# Tuning a minibinder against a Methanocella DUF2240 protein

The target is a DUF2240 family protein from Methanocella: MSDLELAVARAFQLRGKSRLNRTEFTFALAYELKWFTPEESKDVLDAALKQGLLKEEGGKLAPTFNVKGVVVPADFKPGMAILEKKSLFDRTLDLLASAGIDRATALEMIGKKQKEYGGLVTPEVAALIIAKEKKLNIEPYVDEAYRQVLEKKY

The starting design is an 89-residue minibinder: EEEEEEEEEEEEDEDDEERAEKLIRRFKEVYEEYKKNRDPDSPEYKRIIRRRRRLRRRASRLFKKGKIASRKTRNKLREATIHFLLGPV

Co-folded model of the target and the binder:
Amino acid sequence: MSDLELAVARAFQLRGKSRLNRTEFTFALAYELKWFTPEESKDVLDAALKQGLLKEEGGKLAPTFNVKGVVVPADFKPGMAILEKKSLFDRTLDLLASAGIDRATALEMIGKKQKEYGGLVTPEVAALIIAKEKKLNIEPYVDEAYRQVLEKKY
Amino acid sequence: EEEEEEEEEEEEDEDDEERAEKLIRRFKEVYEEYKKNRDPDSPEYKRIIRRRRRLRRRASRLFKKGKIASRKTRNKLREATIHFLLGPV
């Protein structure tokens, strides 16, 4: 069972309803479970619809699988990798946006950081250095950033 | 920006490939010391951080010259520095 299936199941289990509107679903993920930002929760919803885990009829969402039978581990903490198609770079931009740094400003800061290091850092690593300087939690991204450096040929 | 710096050969006793290899070894040594000295208040830890900063600056200057011949060596140097840049420090 995928992490996305587990996240969907938990949102419905938490609310105790067989159907939720979009606001109820995203609220459960963002404010009750606190797994994602509100914007990330909308991305999770869209992914679940695209993958056929949810269907939407009459403004209400319903799961396409049996959520009551799903056992979600107590220590389950999904990350944004649940979406699979969002690049590491886009996720680092989202992280900086969560600290109030808009996309245009973040891109400028990343460019300046890369020049400071003379080509030692990728754009993703530069973004994570900036996030670390802003005291943001970069731990979820470190292993992936490391693997990207090993796989890229500079 | 896709514009590459033009390379200029320099007359030196030691080529930039050898300089890069030395830096890689020094980063590895410092990383091994870091793994053993995790107390951020200790003088050993503070020395490790200062040495990594000096080595990082040297690596940046060497990369800006654009004269490290081997792509493999360039990637190894990037790899050696990333643990410092993204680590808990």

All structures and binding outcomes here are computed predictions, untested by experiment.

The first trial puts tryptophan in place of Arg78, on the binder's third helix. When this is modeled, the complex is destabilized. The arginine hydrogen-bonds to the backbone of the target's Gly119 and rests against Leu120. The variant has no reliable placement on the target, but a rigid ring probably cannot reproduce that bond.

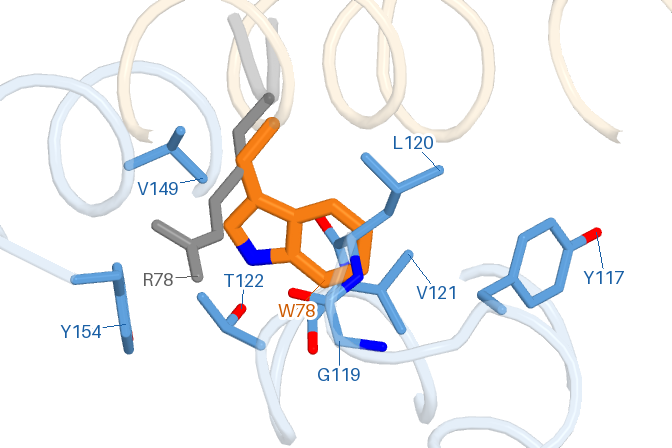
Tryptophan in place of Arg78, overlaid on the earlier pose, with the old side chain gray, the new one orange and target residues, including Gly119 and Leu120, blue. Here and below, any dashes link polar atoms that lie close in one sampled model; the text counts only contacts that most of the models share.

Next comes leucine in place of Arg78, a change predicted to hurt binding. Leucine could in principle suit the target's greasy Leu120, but its side chain cannot donate a hydrogen bond. Bulk alone therefore seems not to be the issue at this position.

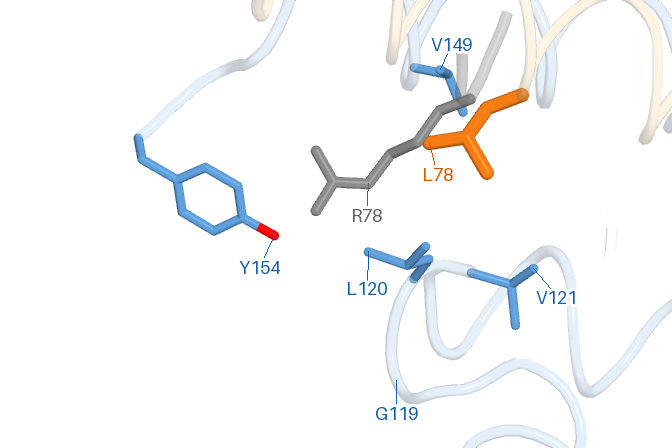
Leucine in place of Arg78, near the target's Gly119 and Leu120.

Leucine in place of both Asn75 and Arg78 is likely a setback. These third-helix residues hydrogen-bond to the target's backbone, at Tyr154 and Gly119 respectively, and leucine side chains can do neither. Since the change at 78 already hurts alone, the part played by Asn75 stays open.

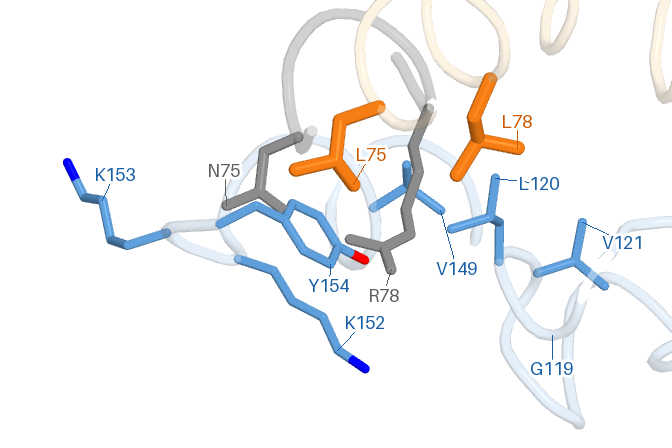
Leucines in place of Asn75 and Arg78, with the target's Gly119, Leu120 and Tyr154.

With valine in place of Arg78 and methionine in place of Leu86, predicted affinity decreases. Leu86, at the end of the third helix, nestles among the target's Val125, Leu128, Ile138 and Val142. Flexible methionine may fit this hydrophobic patch less well, though losing the arginine could explain everything.

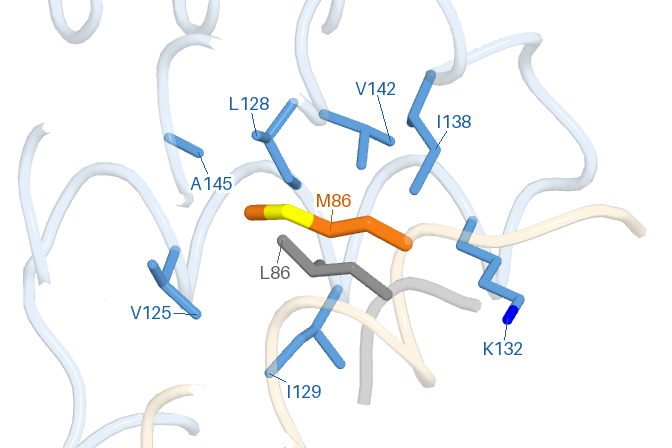
Methionine in place of Leu86, among the target's Val125, Leu128, Ile138 and Val142.

Valine in place of Phe63, on the second helix, is compared with the working design, still the starting sequence: the predicted advantage goes to the working design. The phenylalanine ring lies across the target's loop at Gly119 and Leu120, and valine is probably too short to cover it.

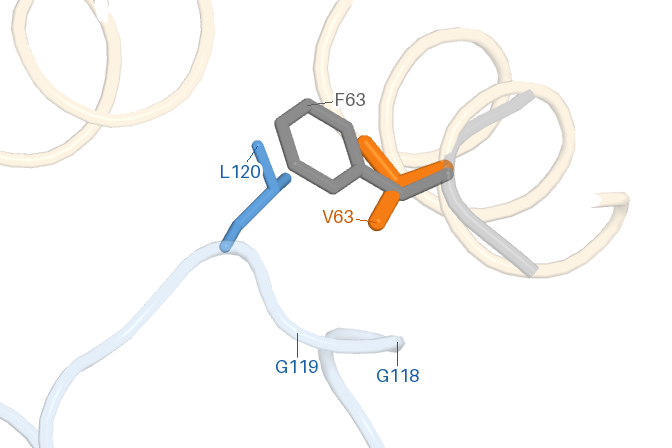
Valine in place of Phe63, overlaid on the earlier pose by the target's Gly119 and Leu120.

When asparagine in place of Ser60 and serine in place of Leu85 are modeled together, the complex is destabilized. Both original residues touch the target's Tyr117, from the second and third helices respectively, and Leu85 also meets Ile129. Lost hydrophobic surface is a plausible cause, but the two changes cannot be separated.

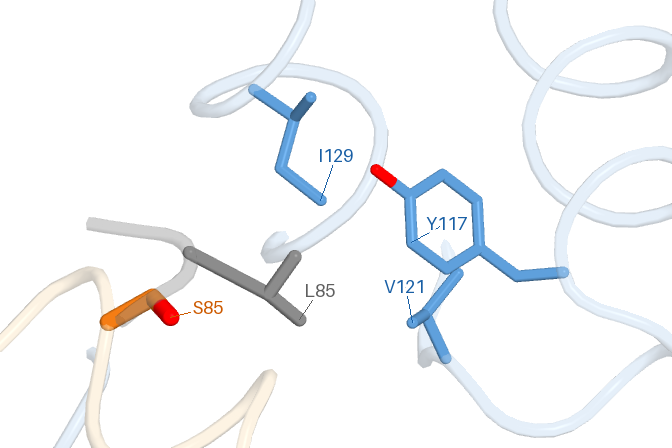
Serine in place of Leu85, with the target's Tyr117, Val121 and Ile129.

Aspartate in place of Arg71 is predicted to hurt binding. This third-helix arginine leans on Tyr154, the target's last residue. A long, positive side chain generally suits an aromatic ring better than a short, negative one, which may account for the result.

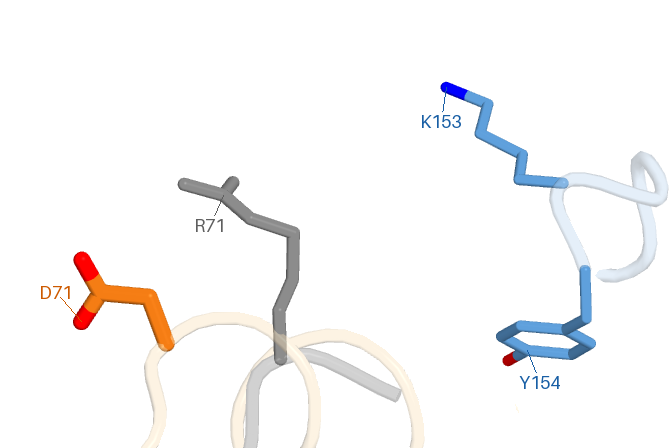
Aspartate in place of Arg71, beside the target's Lys153 and Tyr154.

Glutamine in place of Leu85 is likely a step backward. Glutamine has enough length, but would bring a polar amide to where leucine meets the target's Tyr117 and Ile129. Together with the serine trial, this suggests a preference for a nonpolar side chain.

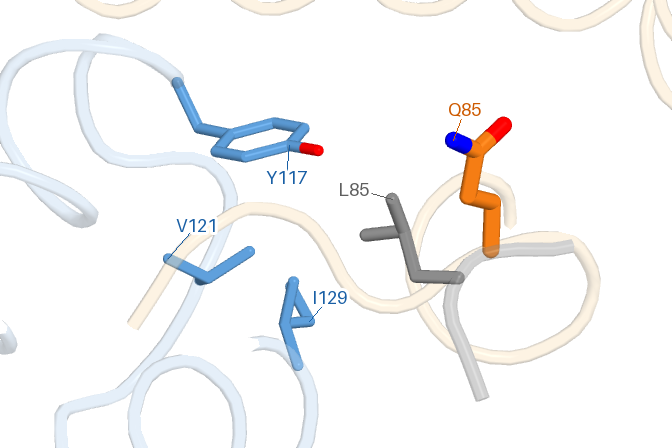
Glutamine in place of Leu85, overlaid on the earlier pose by the target's Tyr117 and Ile129.

With alanine in place of Pro88, in the binder's tail, expected affinity falls. The proline only grazes the target's Lys132, so its contacts do not explain the loss.

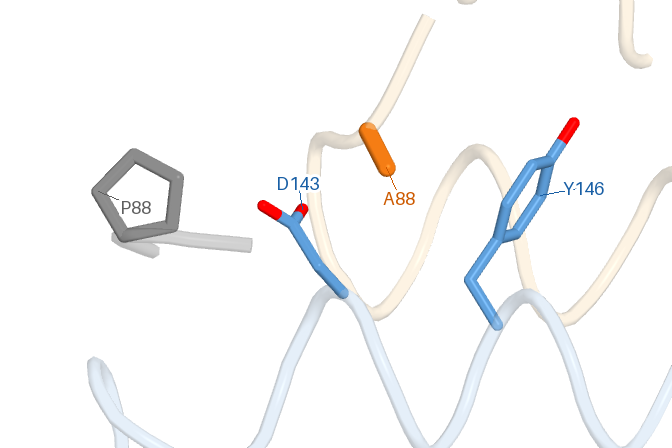
Alanine in place of Pro88, overlaid on the earlier pose with the target's Asp143 and Tyr146.

Lysine in place of Arg56 plus glutamine in place of Arg78, set against the working design, comes out behind in predicted binding. Arg56 lies on the target's Tyr117 from the second helix, and lysine preserves its charge. Glutamine can donate a hydrogen bond but may not reach the target's Gly119. Neither change is tested alone.

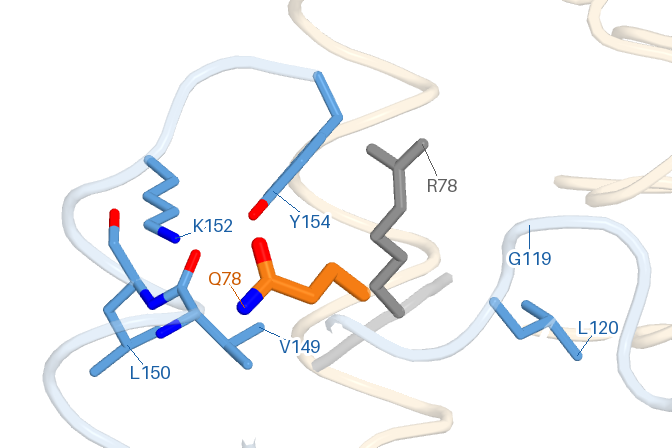
Glutamine in place of Arg78, overlaid on the earlier pose near the target's Gly119, Leu120 and Tyr154.

When leucine in place of Lys64 is modeled, the complex is less stable. This second-helix lysine sits against the target's Gly118. A glycine loop offers mostly polar backbone, which probably gives leucine little to grip.

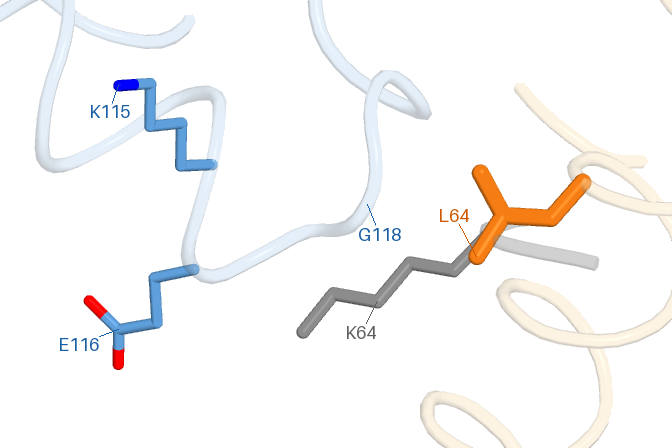
Leucine in place of Lys64, near the target's Lys115, Glu116 and Gly118.

Glutamine in place of Lys64 is also predicted to weaken binding. Polarity alone is apparently not enough beside the target's Gly118. Both replacements lack lysine's reach and positive charge, and either property could matter.

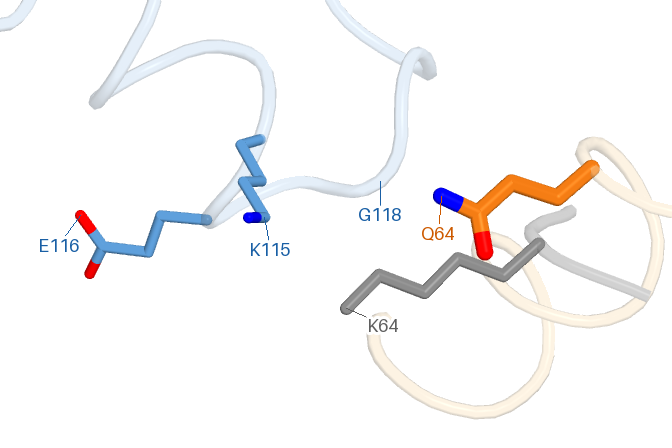
Glutamine in place of Lys64, near the target's Lys115, Glu116 and Gly118.

Leucine in place of Phe63 is likely a setback. It is larger than valine, yet neither substitutes for the ring over the target's Gly119 and Leu120. That loop seems to favor a broad, flat face.

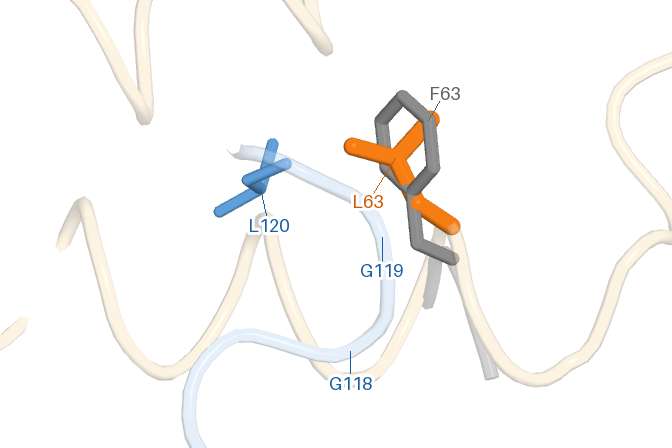
Leucine in place of Phe63, overlaid on the earlier pose by the target's Gly119 and Leu120.

As a result of threonine in place of Ser60, predicted affinity increases. Both side chains contact the target's Tyr117, so there is no new partner. Threonine keeps the hydroxyl and adds a methyl group, which may fit more snugly against the ring. Thr60 joins the working design.

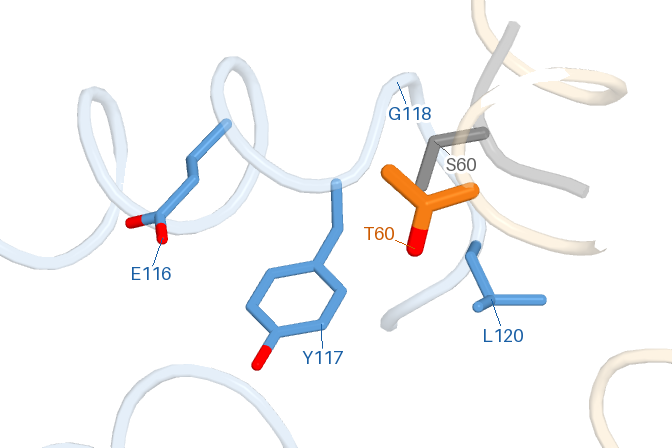
Threonine in place of Ser60, beside the target's Tyr117.

Phenylalanine in place of Leu77, measured against this updated design, gives a large predicted advantage to the working design. The third-helix leucine only brushes the target's Leu120, and the variant cannot be placed with confidence, so contacts leave the size of the drop unexplained. The ring might crowd the interface or the binder's own helices.

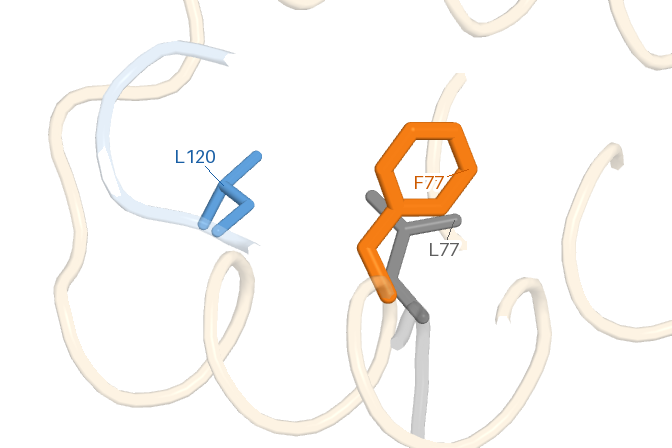
Phenylalanine in place of Leu77, beside the target's Leu120.

When leucine in place of Glu79 is modeled on the third helix, the complex is stabilized. Glutamate hydrogen-bonds to the target's Tyr146 and lies against both it and Leu150. Leucine gives up the bond, keeps both neighbors and adds the target's Val149. This greasy helix face apparently prefers hydrocarbon to a charge, and Leu79 is kept.

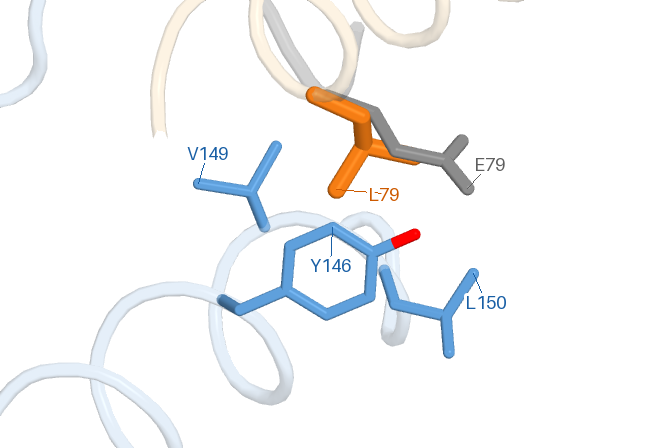
Leucine in place of Glu79, with the target's Tyr146, Val149 and Leu150.

Alanine in place of Ile82, one turn further along, is predicted to help binding. Alanine still touches the target's Val125 and Tyr146, although positions 82 and 79 both lose contact with its Val149. Meanwhile the binder's Asn75 and Arg78 gain hydrogen bonds to the target's backbone at Leu150 and Tyr154, and its Leu77 settles onto the target's Leu120. A smaller side chain may let the whole helix seat better. Ala82 is carried forward.

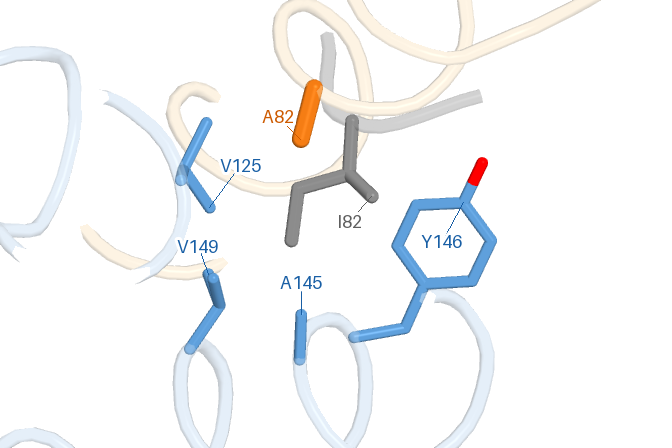
Alanine in place of Ile82, with the target's Val125, Ala145, Tyr146 and Val149.

Methionine in place of Arg52 with valine in place of Arg56, both on the second helix, is likely a large improvement. Position 52 has no lasting target contact either way, while valine takes over arginine's place against the target's Tyr117. The binder's Lys64 gains a hydrogen bond to the backbone of the target's Glu116. Its Arg71 and Asn75 lose bonds to the target's backbone at Lys153 and Leu150, and Arg78 leaves the target's Val149. Compact packing or less charge repulsion along this arginine-rich helix could be responsible, but neither change can be credited alone. Both are kept.

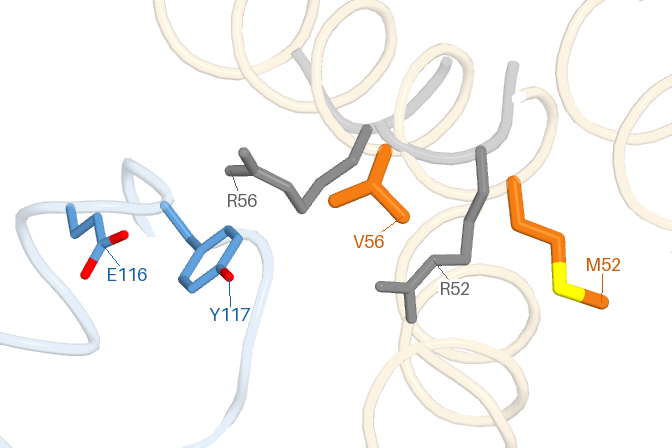
Methionine in place of Arg52 and valine in place of Arg56, with the target's Glu116 and Tyr117.

The best design overall carries Met52, Val56, Thr60, Leu79 and Ala82. It has a confidently modeled interface and is predicted to bind far better than the start.

Its sequence is: EEEEEEEEEEEEDEDDEERAEKLIRRFKEVYEEYKKNRDPDSPEYKRIIRRMRRLVRRATRLFKKGKIASRKTRNKLRLATAHFLLGPV

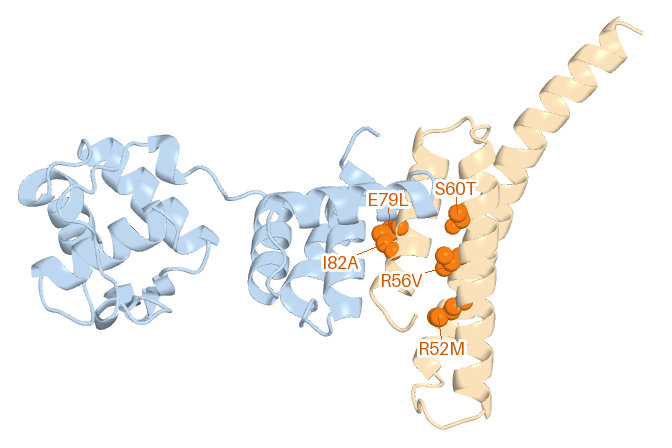
The final complex, with the target pale blue, the binder pale orange and side chains that differ from the start as orange spheres.

The predictions favor a binder that holds the target's stretch from Glu116 to Leu120 with both hydrogen bonds and close packing. Long, positive side chains at binder positions 64 and 78 reach its backbone, and an aromatic ring at 63 covers Gly119 and Leu120. The binder's compact Val56 and Thr60 meet the target's Tyr117, while its Leu77 and Thr81 rest on Leu120.

Against the target's helices, the favored side chains are nonpolar and suitably sized: leucine at binder position 79 for Tyr146 and Leu150, a small alanine at 82, and leucines at 85 and 86 for the patch around Ile129. The binder's backbone at 85 and 87 adds hydrogen bonds to the target's Lys132. The predictions argue against replacing the binder's Arg78, Lys64 or Phe63, and against a polar residue at 85, aspartate at 71, alanine at 88 and, especially, phenylalanine at 77.